# Designing a minibinder for a DcrB-related protein, one mutant at a time

The target is a DcrB-related protein from Erwiniaceae.

Target sequence: MDYHFNQGALTLFPGDWQDCSLHILRDKRSGLSVVISQAELSPEASLQDALTQQWQAVKESARILTQSPFTARSVGANHDIEAIEVETQFDQSGQLLWQKQLAVKLYDPARLMVFTLSAQQAFTAEQTEQWQHLSHSVVLKHASQG

Starting minibinder sequence: SKSKAEIIEELTEAIERIAKRKKEKGEKFDPKRVEAIYSSVEAASKDATEAELAIYATHIIQILA

Folding the sequences together gives this model.
């Protein structure tokens, strides 16, 4: 079973392998982080249900101060990626955080992929614009329309 | 207010709650995955601020949920 990453590939021996990769990009100048994560997604589960379950789990150790409605968007360079967006202000372990998240469904197999912009202060208008640009820059390598 | 050790302890408790719920629902939860996560968190905590470690913890909880 081949596993591909940005720098190459390797062959995994047989098993029930799950990709639990977490990519964290930190901008030292602004203090912003971009996080790219994947999680299991039941073939029948909606993106909104999956995100709701994630935030219910977080809420047990965090205090949600504000959370936007979950909003459907079409994103990516060709505006053909169906996504759910949410914005959350919360306190995790004494740290006040602001996050913008864009969740998409991957296929074959079904997976949840989430792009997160994270800050330690409220987002400026410029940072909100940067988030919009980021969301429209998304290109997925395997877009098999199932 | 909270130290890195306290943040990691809270993350550990959150992971244990998730594992318990998955076991009760008959869903898989690999204990070796949890061990790998703890090693990664401990390594990351050396260079991370408390805020950065809290971000990491939130995403781990979300991934495992």
């Amino acid at each position: 079973m081949d596993y591909h990453f940005n720098q190459g590939a390797l062959t995994l021996f047989p098993g029930d392998w799950q990709d639990c990769s977490l990519h964290i990009l930190r901008d030292k100048r602004s203090g912003l982080s971009v996080v790219i994560s994947q999680a299991e997604l039941s073939p029948e589960a909606s993106l909104q249900d999956a995100l709701t379950q994630q935030w219910q789990a977080v809420k047990e150790s965090a205090r949600i101060l504000t959370q936007s409605p979950f909003t459907a968007r079409s994103v990516g360079a060709n505006h053909d990626i169906e996504a759910i967006e949410v914005e959350t202000q919360f306190d995790q372990s004494g740290q006040l955080l602001w996050q913008k998240q864009l969740a998409v469904k991957l296929y074959d197999p079904a997976r949840l992929m989430v792009f997160t912009l994270s800050a330690q202060q409220a987002f400026t208008a410029e940072q909100t614009e940067q988030w919009q640009h980021l969301s429209h820059s998304v290109v997925l390598k395997h877009a098999s329309q199932g | 207010s909270k130290s890195k050790a306290e943040i990691i302890e809270e993350l550990t408790e959150a992971i244990e709650r998730i594992a318990k719920r998955k076991k009760e629902k008959g869903e898989k939860f690999d204990p070796k995955r949890v061990e790998a996560i703890y090693s990664s968190v401990e390594a990351a905590s050396k260079d991370a601020t408390e805020a950065e470690l809290a971000i990491y913890a939130t995403h781990i909880i979300q991934i495992l949920a």

All structures and binding outcomes here are computed predictions, not measurements.

## 1. A54Q

What is the expected effect of A54Q on binding?

Result: Binding is expected to be much weaker. In the binder's third helix, A54 rests against target Q92 and Q95. The mutant cannot be placed reliably on the target, so its contacts are unknown, but glutamine may be too large for the space.

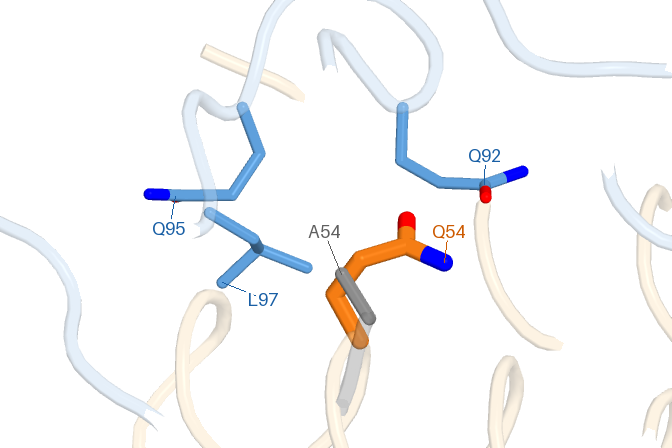
A54Q, with the old side chain in gray, the new one in orange, and target Q92, Q95 and L97 in blue. In every panel, a dashed line is a polar contact in that particular model; the text counts only contacts that most of the models share.

## 2. R17N+K28W+I55V

Relative to the parent, still the starting design, is R17N+K28W+I55V a tighter or a looser binder?

Result: Neither; predicted affinity is about the same. Binder positions 17 and 28 give up salt bridges to target E60 and D16, respectively. The shorter V55 still meets target L97 but no longer S118, and binder R33 loses its hydrogen bond to target Q18. These contacts seem dispensable, though the replacements could mask one another's effects.

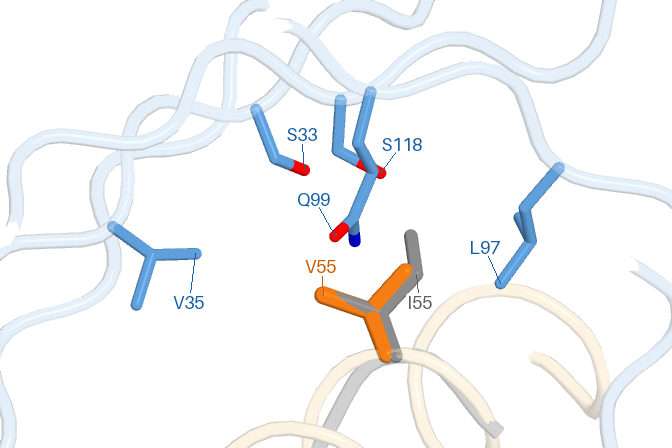
I55V beside target S33, V35, L97, Q99 and S118.

## 3. T58Y

Is T58Y an upgrade?

Result: No, a predicted downgrade. In helix 3, binder T58 lies against target V58 and F90 and hydrogen-bonds to Q92. Tyrosine reaches further, to target W55 and Q99, and bonds to Q101 instead. Meanwhile binder E50, Q62 and I63 lose some packing, suggesting that the ring displaces the helix.

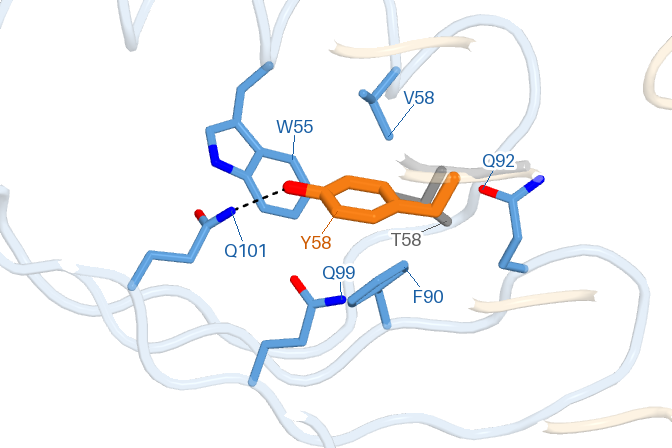
T58Y among target W55, V58, F90, Q92, Q99 and Q101.

## 4. R21P

For binding to the target, is R21P an upgrade or a downgrade?

Result: A large downgrade, as modelled. Binder R21 forms a salt bridge with target E60, whereas proline makes no lasting contact. Links to target D16, Q18 and L22 also disappear, despite new hydrogen bonds elsewhere. Proline lacks the backbone NH a helix relies on, so it may distort helix 1 as well as remove a charge.

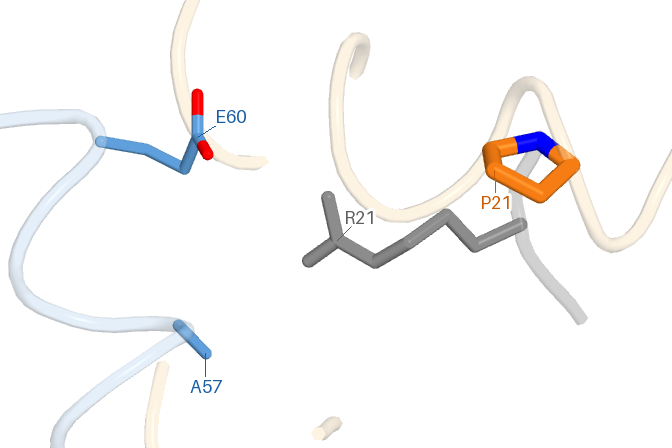
R21P near target A57 and E60.

## 5. H59S

How is H59S expected to affect binding?

Result: It is expected to enhance binding, and this mutant becomes the parent. In helix 3, binder H59 presses against target L22, V35 and T116, while serine only grazes V35. Binder Y56 also leaves target L22 and hydrogen-bonds to R26. Since less contact does better here, histidine may have been crowding the site or burying polar atoms without partners.

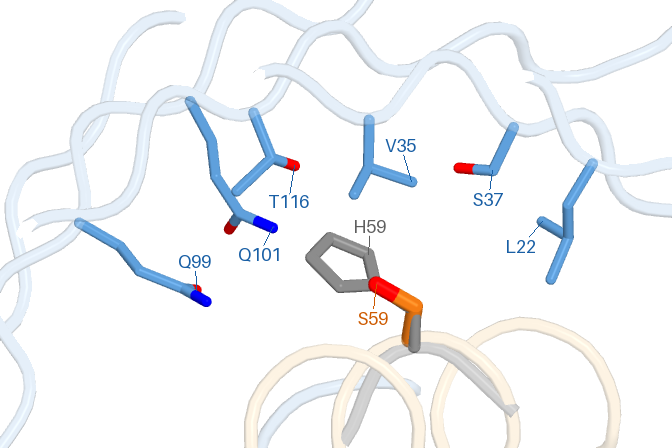
H59S with nearby target residues, including L22, V35 and T116.

## 6. I63A

Does I63A bind more tightly or more loosely than the new parent?

Result: Neither; computed affinity roughly matches the parent's. Near the end of helix 3, binder I63 contacts target L22 and S37, whereas alanine merely brushes Q38, A39 and Q54. Binder D47 gains a salt bridge to target R26, and binder Q62 a hydrogen bond to target Q54, which may offset the lost packing. The parent keeps I63.

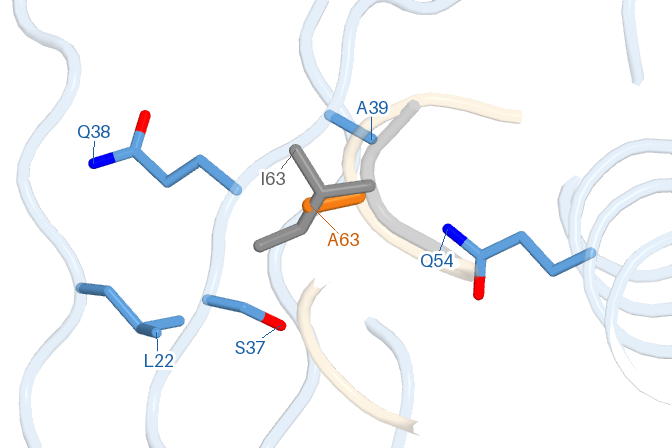
I63A beside target L22, S37, Q38, A39 and Q54.

## 7. K25R+E27Q+R33K

Is K25R+E27Q+R33K an upgrade?

Result: Yes, a predicted upgrade, and all three replacements carry forward. Binder positions 25 and 27 have no stable target contact before or after, and position 33, in helix 2, meets target C20 either way. Target R26 trades its hydrogen bond with binder Y56 for a salt bridge with binder D47. That may help, but the same bridge accompanied I63A without a net gain, and no single replacement can take the credit.

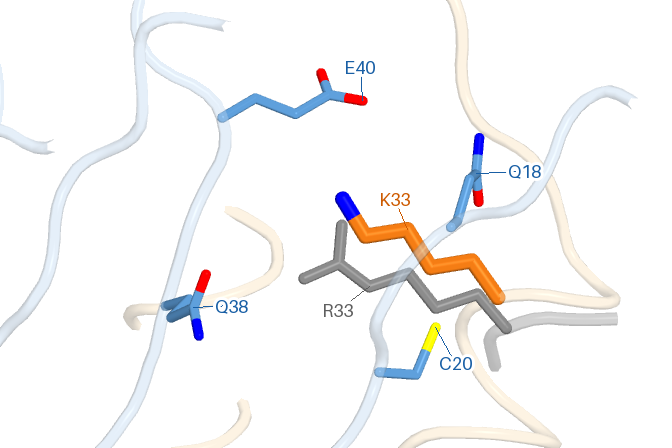
R33K near target Q18, C20, Q38 and E40.

## 8. I37N

Is I37N an upgrade or a downgrade on this parent?

Result: A predicted downgrade. In helix 2, binder I37 just skims target C20. Asparagine has no persistent contact, and the bridge from binder D47 to target R26 is lost. A polar residue with a low preference for helices may unsettle this part of the binder's fold.

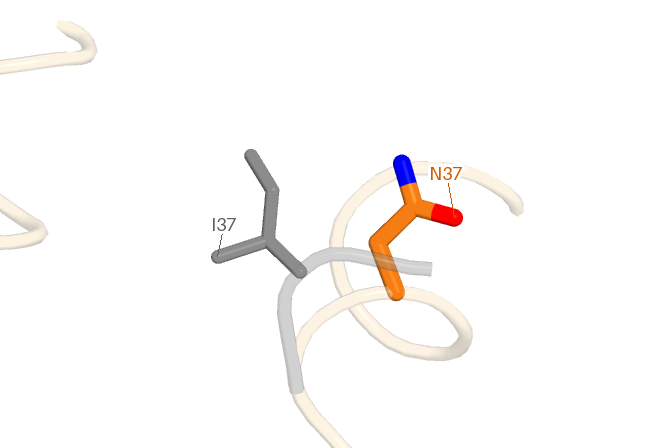
I37N, with the old binder laid onto the new pose and no target residue close enough to draw.

## 9. V34A

What should V34A do to binding?

Result: It is expected to have essentially no effect. Neither valine nor alanine engages the target from this helix 2 position, which probably explains the tolerance. The parent retains V34.

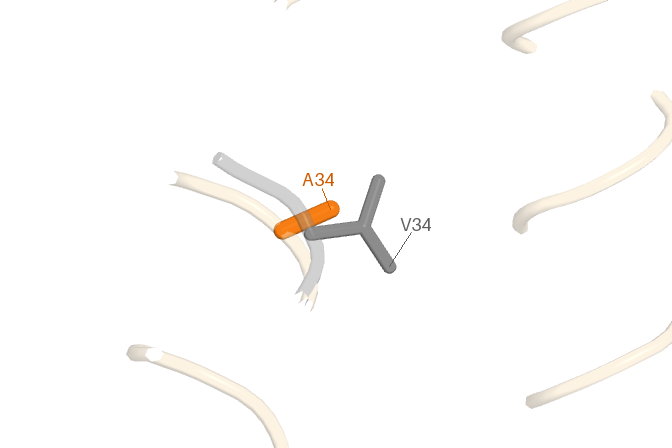
V34A, with no target residue close enough to draw.

## 10. A36L+E52D+A65P

Is A36L+E52D+A65P a tighter or a looser binder than the parent?

Result: Much looser, by prediction. Binder E52, in helix 3, forms salt bridges with target R26 and target K28, but the shorter aspartate holds only R26. Binder position 36 loses a light touch on target C20, and proline at the binder's terminus gives up alanine's contact with target Q54. Binder D47 also loses its bridge. Any of these losses could contribute.

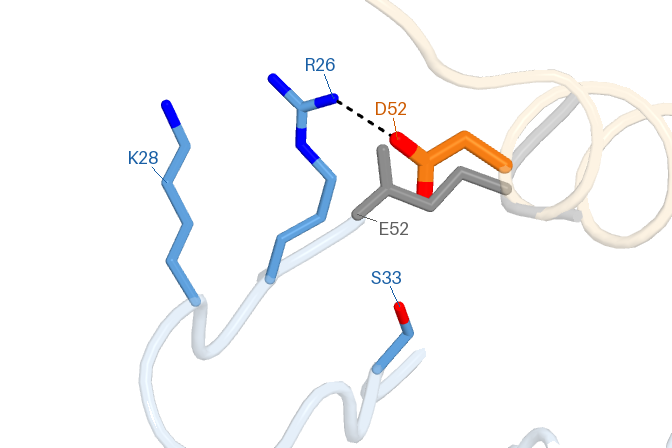
E52D beside target R26, K28 and S33.

## 11. Y56V+Q62T+I63Q

Does Y56V+Q62T+I63Q count as an upgrade?

Result: No, it is a large predicted downgrade. All three replacements sit in helix 3. Valine preserves the contact with target I24. Threonine stays on target Q54 but loses glutamine's packing against V58 and hydrogen bond to Q101. Binder Q63 exchanges contact with target S37 for hydrogen bonds to the backbone of S21 and Q38, and binder D47 loses its bridge. The shorter reach at 62 is one plausible cause, though it is not tested alone.

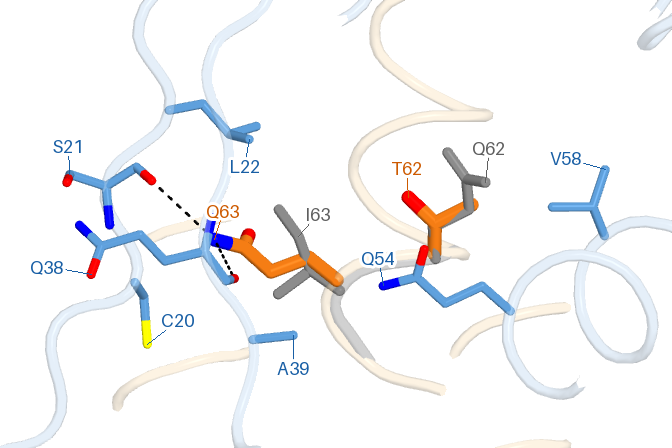
Q62T and I63Q with target residues including S21, Q38, Q54 and V58.

## 12. S40T

For binding, is S40T an upgrade or a downgrade?

Result: Neither; it is modelled as a sideways move and is not kept. In helix 2, binder S40 has no settled contact, while threonine's extra methyl group comes just within reach of target L22 and I24. Binder Y56 regains its hydrogen bond to target R26, without evident benefit.

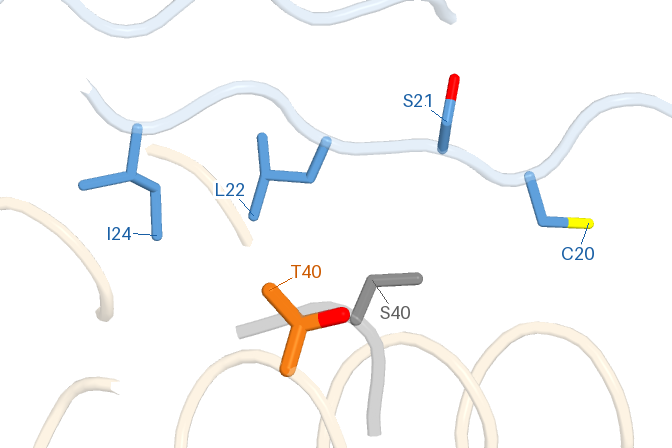
S40T near target C20, S21, L22 and I24.

## 13. D47E

What effect on binding is expected from D47E?

Result: It is expected to diminish binding. Binder D47, in helix 2, forms a salt bridge with target R26, but glutamate makes only glancing contact. The charge is unchanged, so the extra methylene probably puts the carboxylate out of position.

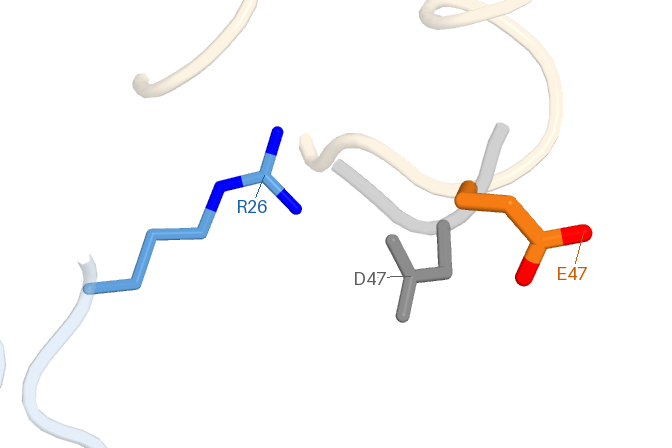
D47E beside target R26.

## 14. I55L+T58L+S59K

Compared with the parent, is I55L+T58L+S59K tighter or looser?

Result: It is predicted to be far looser. Along helix 3, binder position 55 shifts from target L97 to V35. L58 adds contact with target W55 but cannot hydrogen-bond to Q92, while K59 leans on target V35 and bonds to T116. Binder Q62 loses its bond to target Q101, and binder A65 leaves target Q54. Crowding at 58 and 59 would fit the earlier single mutants, although these replacements are not separated.

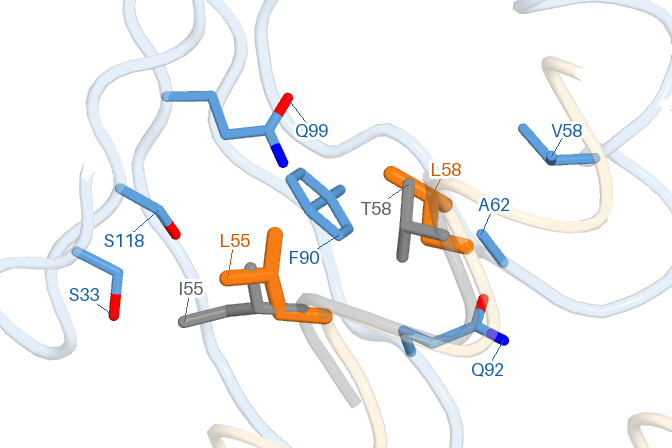
I55L and T58L with target residues including V58, F90, Q92 and S118.

## 15. A14Q

Is A14Q an upgrade?

Result: Yes, a computed upgrade, and it joins the parent. In helix 1, binder A14 scarcely reaches target S61. Glutamine settles against S61 and hydrogen-bonds to target E60 and the backbone of A57. Its length and amide group appear to suit this polar patch on the target's helix.

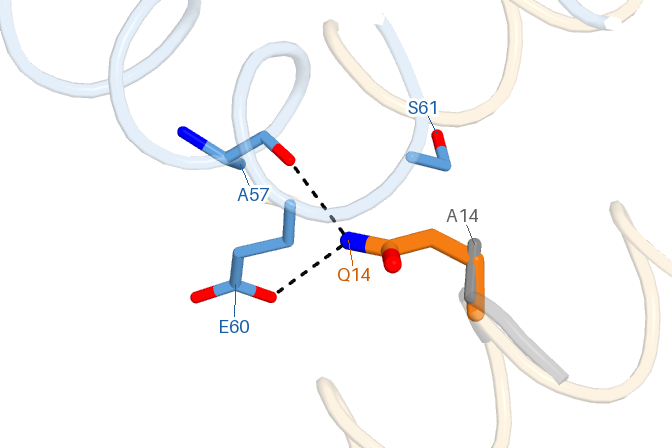
A14Q beside target A57, E60 and S61.

## 16. D30N+S40I+T58L

Is D30N+S40I+T58L an upgrade or a downgrade?

Result: A large predicted downgrade. Binder loop position 30 stays clear of the target. In this parent S40 lightly touches target C20, S21 and L22, but isoleucine does not, and binder A36 and V41 lose their packing nearby. L58 retains target V58 and F90 but drops the hydrogen bond to Q92. Every mutant replacing T58 loses that bond and fares worse, which suggests it matters, though helix 2 may share the blame here.

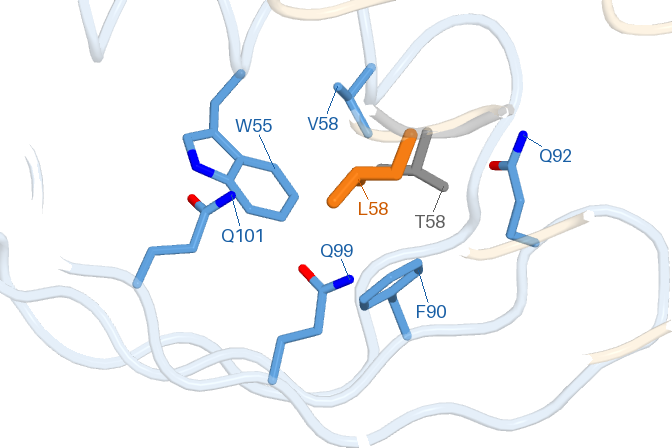
T58L among target W55, V58, F90, Q92, Q99 and Q101.

## 17. E42K

How is binding expected to respond to E42K?

Result: It is expected to weaken. Neither residue contacts the target consistently from this helix 2 position, yet the binder's neighboring V41 loses its hold on target L22 and I24. The charge reversal may shift the helix, but the contacts do not show how.

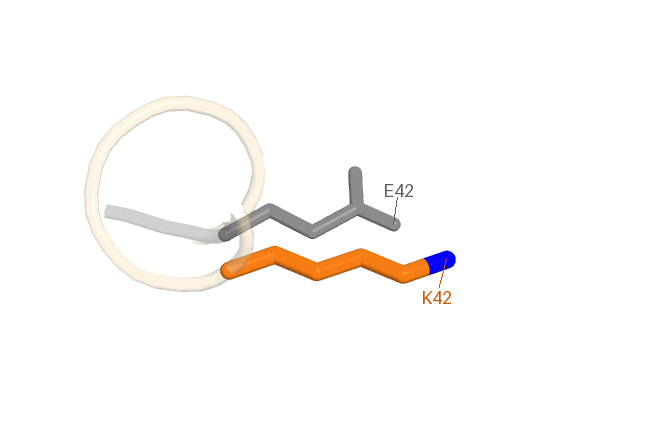
E42K, with no target residue close enough to draw.

## The best design and what the target wants

The best design carries A14Q+K25R+E27Q+R33K+H59S. It is predicted to bind far better than the starting design, with a confidently modelled interface.

Final sequence: SKSKAEIIEELTEQIERIAKRKKERGQKFDPKKVEAIYSSVEAASKDATEAELAIYATSIIQILA

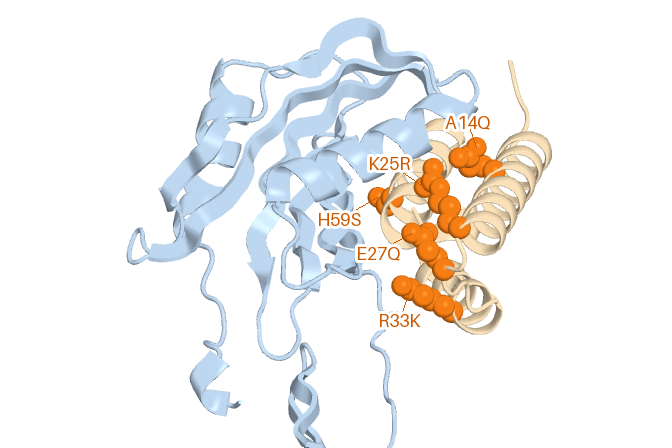
The final complex, with the target in pale blue, the binder in pale orange and side chains that differ from the start as orange spheres.

The predictions favor compact side chains at the center of binder helix 3: alanine at 54 against target Q92 and Q95, serine at 59 near target V35, and threonine at 58, which combines packing against target V58 and F90 with a hydrogen bond to Q92. Around them, binder I55, Y56 and I61 supply hydrophobic contact.

Farther out, they favor polar side chains of suitable length. Binder Q14 and R21 engage target E60, and aspartate suits target R26 better than glutamate does at binder position 47. The long side chains of binder E52 and Q62 also look worth keeping, although that evidence comes from combined replacements.

The predictions argue against bulk at binder positions 54, 58 and 59, proline at 21, asparagine at 37 and lysine at 42. The last two make no lasting target contact, so the residues supporting the interface deserve as much care as those within it.